# Mutating a minibinder against a Spiroplasma holo-[acyl-carrier-protein] synthase

The starting design was a helical minibinder of 94 residues, modelled against holo-[acyl-carrier-protein] synthase from Spiroplasma.

Target sequence: MKNVGIDIIEINRMQLKPEFIKRYLSQEEWKEFQTLATEFSKKQFLASKWALKEAIYKALPSEHLVFDQINITENEYGQPTVKIKDYQISLSLSHNQTNVVAIAICH

Starting binder: SLSDEAWDQFDAIVERAAADMSRAYNAGDRGGQEQTVEDFARDARRLLRQNMPPDLADRAVDALVRALRQSSSMSEDDRVSYINQAFIRFLLDN

Predicted starting complex, target first:
């Protein structure tokens, strides 16, 4: 049976203090975050990572996933990807100026 | 929002609970696991009631206790991270 998770988050709710950010970003994601120039791009990045991880968490509830150990990357097509055990996980993200929506499908 | 001092106190409470749970879980000590949950809930409630409305604080403690119970078999570091993400989830949802 396929499991699906979805999450929506308001971009402006994301806090920019490093001690908050490091609690749910992987080390690689933290390095990428530090390359961003504007407050909006920073908050959108954080909202995107949180929404994706929350969607994955909801799709795999029995795994009790720990977010700072999830590293979300992009494939050659710019799509978000993740590797968790042998799961086949499809991710998609959409946003506007206010919100990010993420979906995760575990096949 | 918590002050930097309140965050330091929160971190200390979570780290203590994670360590106490490791000790009790690894020993197969169910009574020790229950005591760890009770001590965590008491300490977290005292801190959070000083830093947010009491009804909100009590709901946050419920979420944190649930996370502590769900993480009982995790490594100590993973348990700390799991409880912290549950608190962040609570703050973002409320």
């Amino acid at each position: 049976m396929k499991n699906v998770g979805i999450d929506i988050i308001e971009i402006n709710r994301m806090q920019l203090k490093p001690e908050f950010i490091k609690r749910y970003l992987s080390q690689e994601e933290w390095k990428e975050f530090q390359t961003l120039a504007t407050e909006f791009s920073k908050k959108q990045f954080l909202a995107s990572k949180w929404a994706l991880k929350e969607a994955i968490y909801k799709a795999l509830p029995s795994e009790h996933l720990v977010f700072d150990q999830i590293n979300i990357t992009e494939n050659e097509y710019g799509q978000p990807t993740v590797k968790i055990k042998d799961y086949q996980i499809s991710l998609s993200l959409s946003h506007n100026q206010t919100n990010v929506v993420a979906i995760a499908i575990c096949h | 929002s918590l002050s930097d001092e309140a965050w330091d106190q929160f971190d200390a409470i979570v780290e203590r609970a994670a360590a106490d749970m490791s000790r009790a879980y690894n020993a197969g000590d169910r009574g020790g696991q229950e005591q760890t949950v009770e001590d965590f809930a008491r300490d977290a409630r005292r801190l959070l009631r000083q830093n947010m409305p009491p009804d909100l604080a009590d709901r946050a403690v419920d979420a944190l206790v649930r996370a502590l119970r769900q993480s009982s078999s995790m490594s100590e570091d993973d348990r700390v991270s799991y409880i912290n993400q549950a608190f962040i989830r609570f703050l973002l949802d409320n």

The binder's fourth helix made most of the interface. Its Tyr82 and Gln85 met the target loop running from His64 to Val66. Further along, Ile88, Arg89 and Leu92 gathered around target Trp50, with Arg89 also forming a salt bridge to target Glu54. From the binder's first helix, Trp7 rested on target Phe20 and Arg23.

All structures were generated by a model and all binding effects were predicted from them, so nothing here was measured. Each candidate was made from, and compared with, the best design so far, called the parent.

## Y82L + Q85K

Computed binding went down sharply. Binder Tyr82 had hydrogen-bonded to target Tyr57 and His64, whereas leucine only grazed Tyr57. Lys85 gained a salt bridge to target Glu54 but gave up glutamine's hydrogen bonds to the backbone of target Leu65 and Phe67. The new charge pair apparently could not cover the combined losses.

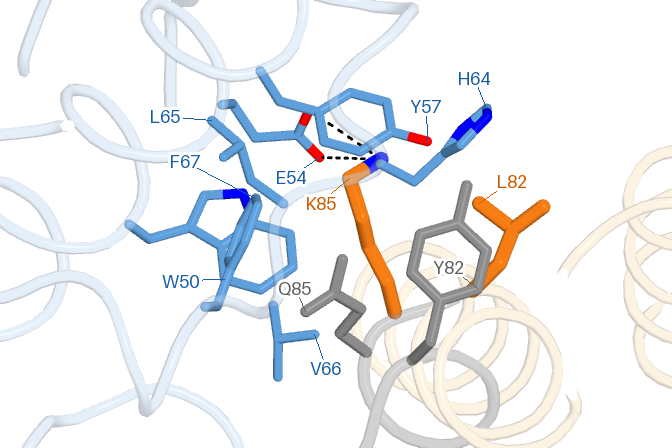
Y82L and Q85K, with old side chains in gray, new ones in orange and target residues, including Glu54, Tyr57 and His64, in blue. Each close-up shows one of several predicted models, with close polar atoms joined by dashes; the text counts only contacts that most of the models share.

## Q85H + L92Q

This candidate came out far behind in the prediction. His85 hydrogen-bonded to target Glu54 in place of the target backbone. Gln92 put a polar amide where leucine had lain among largely hydrophobic groups, and it lost contact with target Ile9. The whole binder also shifted, making the blame hard to divide.

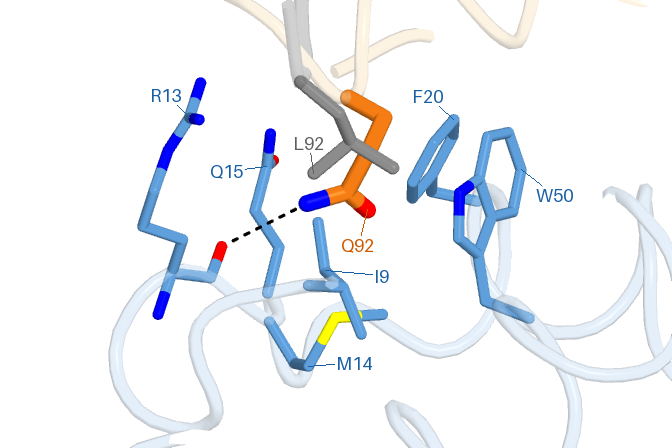
L92Q among target Ile9, Arg13, Met14 and Trp50.

## R89H

Predicted affinity fell. Binder Arg89 had stretched across target Trp50, Glu54 and Tyr57, while histidine touched only Trp50. Shorter and mostly uncharged, it probably lacked both the reach and the charge to pair with Glu54.

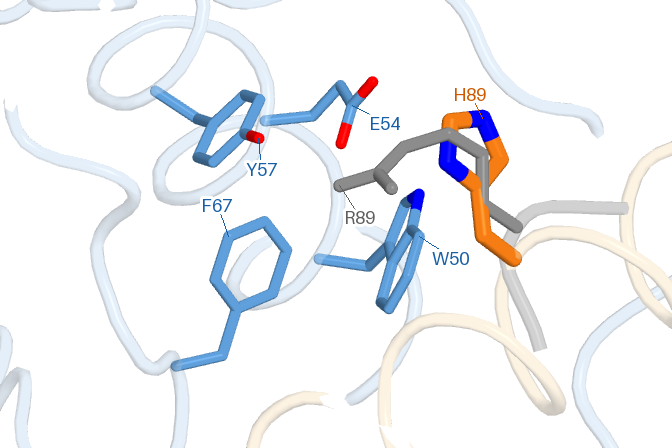
R89H beside target Trp50, Glu54 and Tyr57.

## L92V

The valine variant scored below the parent. It kept the backbone hydrogen bond to target Arg13 and the contact with Ile9, but no longer packed against Arg13, Met14 or Trp50. Being hydrophobic seemed insufficient here without leucine's length.

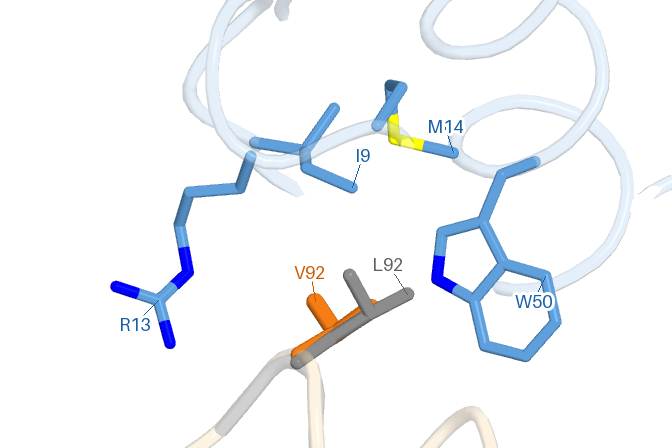
L92V with target Ile9, Arg13, Met14 and Trp50.

## N84E + R89N

Predicted affinity fell steeply. Glu84 turned a hydrogen bond with target Arg23 into a salt bridge. Asn89, like histidine before it, held on to target Trp50 but lost Glu54 and Tyr57. That repeated loss was a plausible cause, although Glu84 may have added a cost of its own.

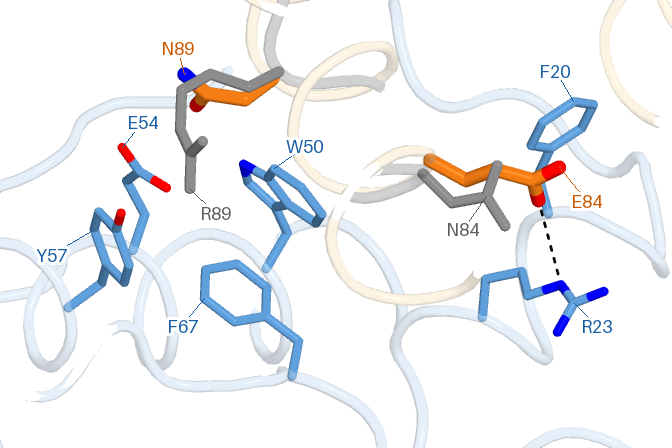
N84E and R89N near target Arg23, Trp50, Glu54 and Tyr57.

## M74Y + Q85E

The pair scored far below the parent. Tyr74 lay against target His64, whereas methionine had touched Val66. Glu85 kept the hydrogen bond to the backbone of target Phe67 but lost the one to Leu65, consistent with a carboxylate accepting hydrogen bonds without donating them. Binder Ser81 and Tyr82 also lost their bonds to target Asp68 and His64, respectively.

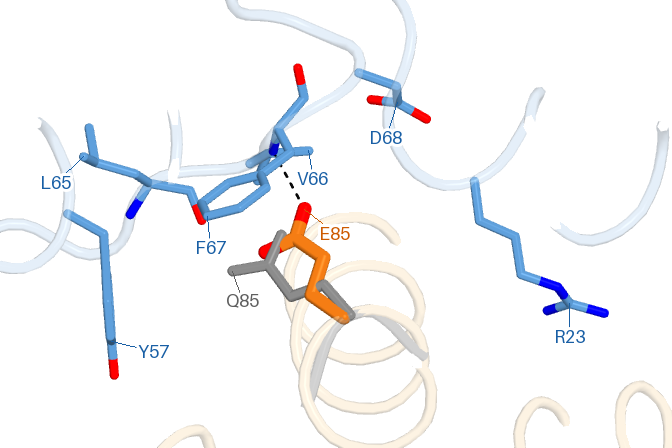
Q85E beside target Leu65, Val66 and Phe67.

## W7L + Y82M

Computed binding went down. Leu7 still reached target Phe20 but not Arg23. Met82 preserved packing on target His64 and Val66, yet had no hydroxyl to make tyrosine's hydrogen bonds. Binder Asp8 also ended up near the like-charged target Glu19, so several things may have contributed.

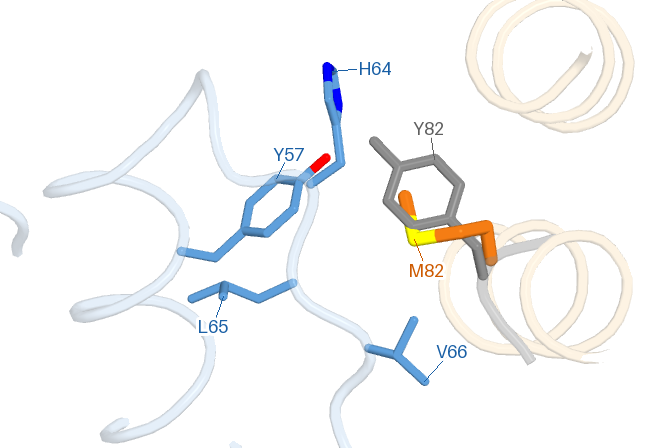
Y82M with target Tyr57, His64, Leu65 and Val66.

## W7Y

Predicted affinity rose, and this candidate became the parent. Tyr7 stayed on target Phe20 and let go of Arg23. Elsewhere, binder Tyr82 picked up target Leu65, and binder Leu91 picked up Phe20. The contacts at position 7 did not explain the gain, but the smaller ring may have let the fourth helix settle more closely.

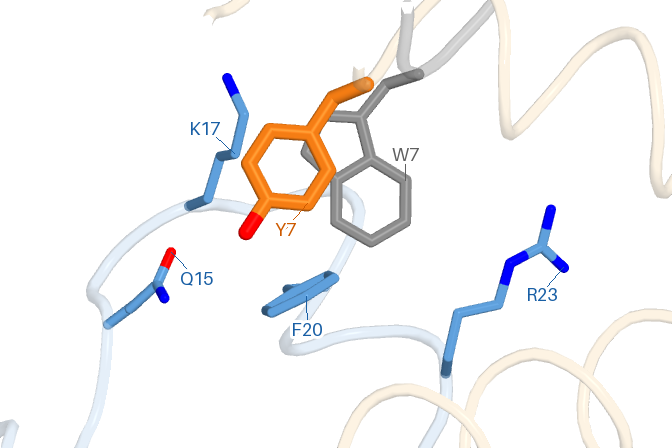
W7Y near target Gln15, Lys17, Phe20 and Arg23.

## Q70M + Y82F

Against the new parent, this pair came out behind in the prediction. Met70 touched target His64 just as glutamine had. Phe82 kept only packing on His64, losing the hydrogen bonds and the contacts with target Tyr57, Leu65 and Val66. This pointed to the tyrosine hydroxyl, without isolating it.

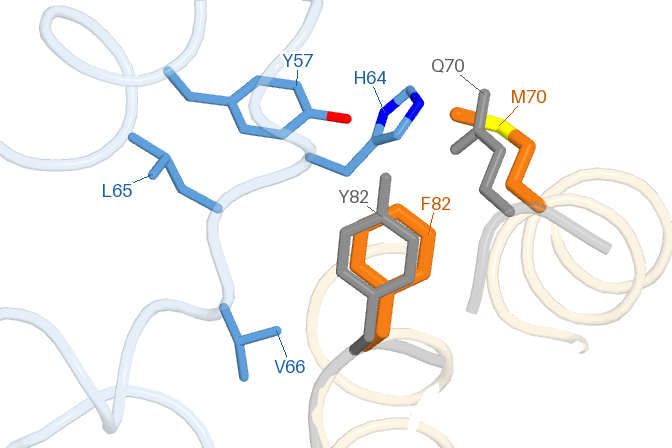
Q70M and Y82F beside target Tyr57, His64, Leu65 and Val66.

## I88V

With this mutation, computed binding went down. Val88 met the same target residues as isoleucine, namely Phe20, Tyr24 and Trp50, but with one carbon fewer it probably filled their aromatic pocket less well. Binder Tyr82 also slipped off target Leu65.

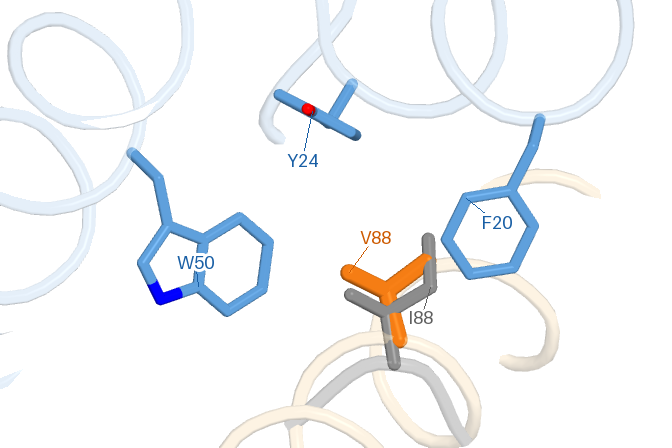
I88V among target Phe20, Tyr24 and Trp50.

## S81W

The candidate scored far below the parent. Binder Ser81 had hydrogen-bonded to target Asp68. The tryptophan variant could not be placed reliably on the target, so its contacts were unknown. A bulky ring may simply not have fitted where serine had.

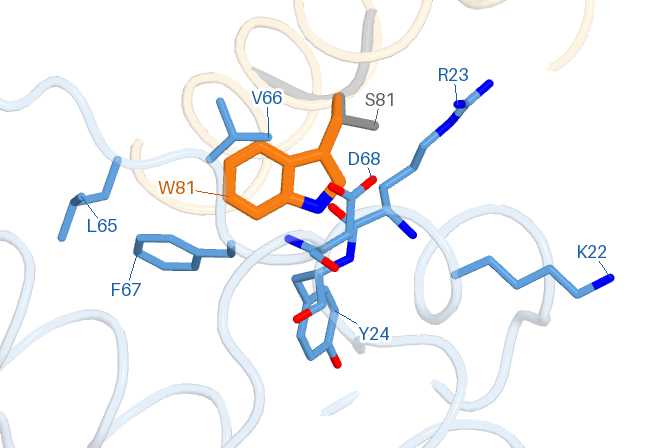
S81W laid onto the parent's pose, near target Arg23, Phe67 and Asp68.

## D78I + L92M

Predicted affinity fell. Ile78 removed a negative charge from beside target Asp68 and touched Gln69 as well as Val66. Met92 kept target Ile9 and Trp50 while trading packing on Arg13 for Met14. Apart from binder Tyr82 losing target Leu65, the contacts offered little explanation.

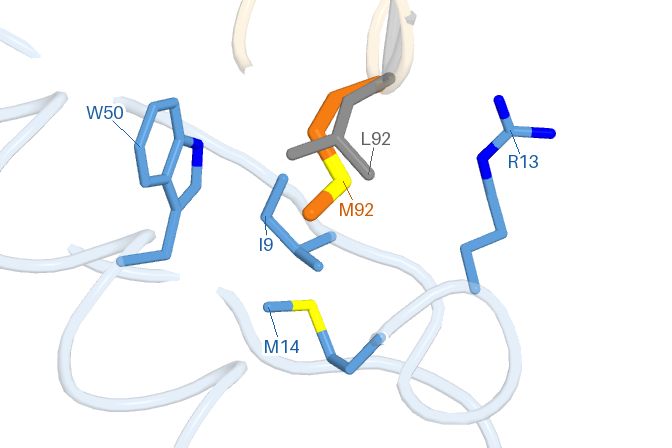
L92M beside target Ile9, Arg13, Met14 and Trp50.

## E15D

Computed binding was essentially unchanged, and the parent was kept. Binder Glu15 had formed a salt bridge with target Arg23, while the shorter aspartate made no lasting contact. That charge pair apparently contributed little.

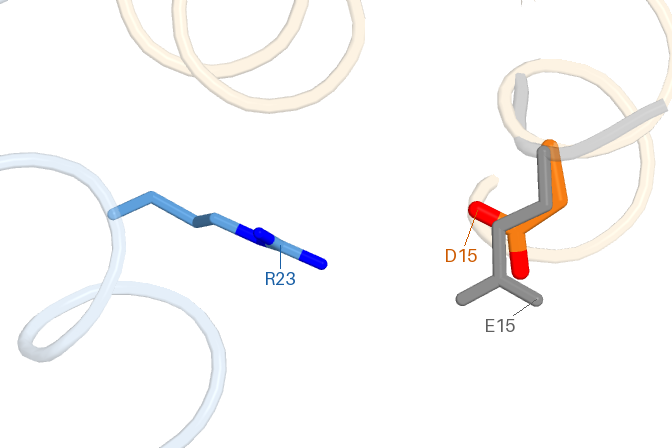
E15D and target Arg23.

## Q70L + Y82W

This pair came out far behind in the prediction. Leu70 lost touch with target His64, and binder Met74 left target Val66. Trp82 covered target Tyr57, His64 and Leu65, but lacked tyrosine's hydrogen bonds and its contact with Val66. A larger ring seemed a poor substitute, though both mutations could have mattered.

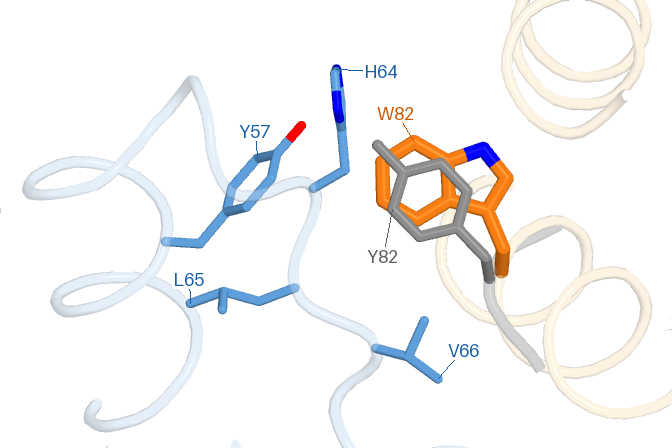
Y82W with target Tyr57, His64, Leu65 and Val66.

## D78T

The threonine variant scored about level with the parent and was not carried forward. Thr78 stayed on target Val66, removed the like charge near Asp68 and hydrogen-bonded to Gln69. Any benefit may have been small, or offset by binder Tyr82 losing target Leu65.

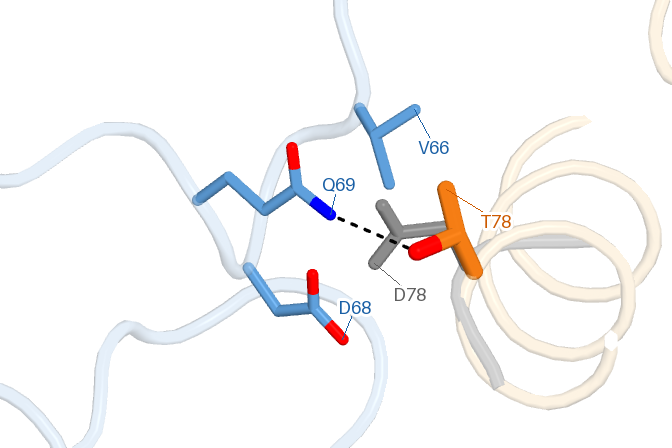
D78T near target Val66, Asp68 and Gln69.

## N84V + L91Q

Computed binding went up, and both mutations joined W7Y in the parent. Asn84 had touched only target Arg23, whereas Val84 also met Phe20. Gln91 gave up Phe20 but kept the backbone hydrogen bond to target Arg13.

Elsewhere, binder Tyr7 gained a hydrogen bond to target Gln15, binder Phe10 reached Phe20, and binder Asp77 formed a salt bridge with Arg23. Better hydrophobic cover around Phe20 was a plausible reason, but neither mutation was tried alone.

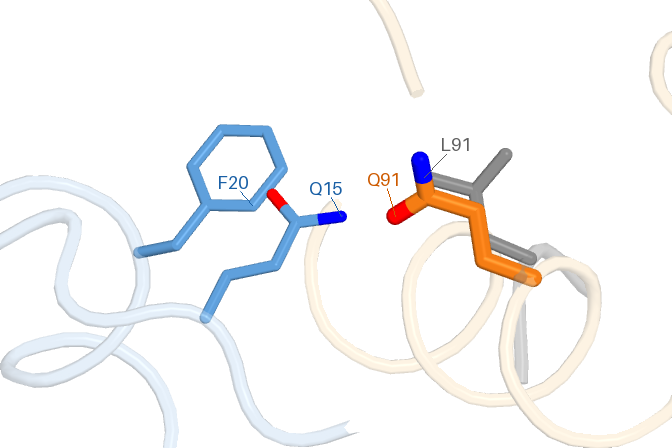
L91Q beside target Gln15 and Phe20.

## Y82S

Predicted affinity fell relative to the updated parent. Binder Tyr82 had hydrogen-bonded to target Tyr57 and lain across His64, Leu65 and Val66, while serine only brushed Val66. A hydroxyl seemed of little use without the ring to position it.

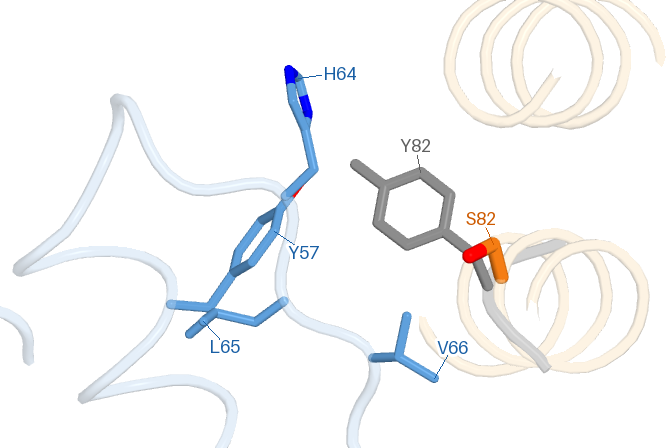
Y82S with target Tyr57, His64, Leu65 and Val66.

## The final design and what the target wants

The best design of the series carried W7Y + N84V + L91Q. It scored far above the start, and its interface was predicted with confidence.

Final binder: SLSDEAYDQFDAIVERAAADMSRAYNAGDRGGQEQTVEDFARDARRLLRQNMPPDLADRAVDALVRALRQSSSMSEDDRVSYIVQAFIRFQLDN

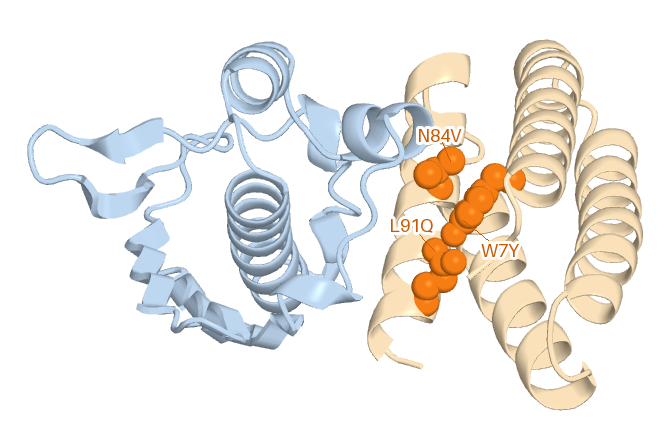
The final complex, with the target in pale blue, the binder in pale orange and the side chains changed by W7Y + N84V + L91Q as orange spheres.

The predictions favored a binder anchored by its fourth helix. On the side facing the target's His64 loop, they preferred tyrosine at binder position 82, with a ring to pack and a hydroxyl to reach target Tyr57. Glutamine at 85 bonded to the target backbone, and every candidate replacing it fell far behind, though each carried a second mutation. Around target Trp50, the preferred binder residues were isoleucine at 88, leucine at 92 and arginine at 89, which was long enough to pair with target Glu54.

Near target Phe20, the predictions favored tyrosine over tryptophan at binder position 7, and valine at 84 together with glutamine at 91. Binder positions 15 and 78 tolerated modest changes. The changes to avoid, by these predictions, were bulk at 81, shorter hydrophobic side chains at 88 or 92, loss of the long positive side chain at 89, and replacements that gave up the hydrogen bonds of Tyr82 or Gln85.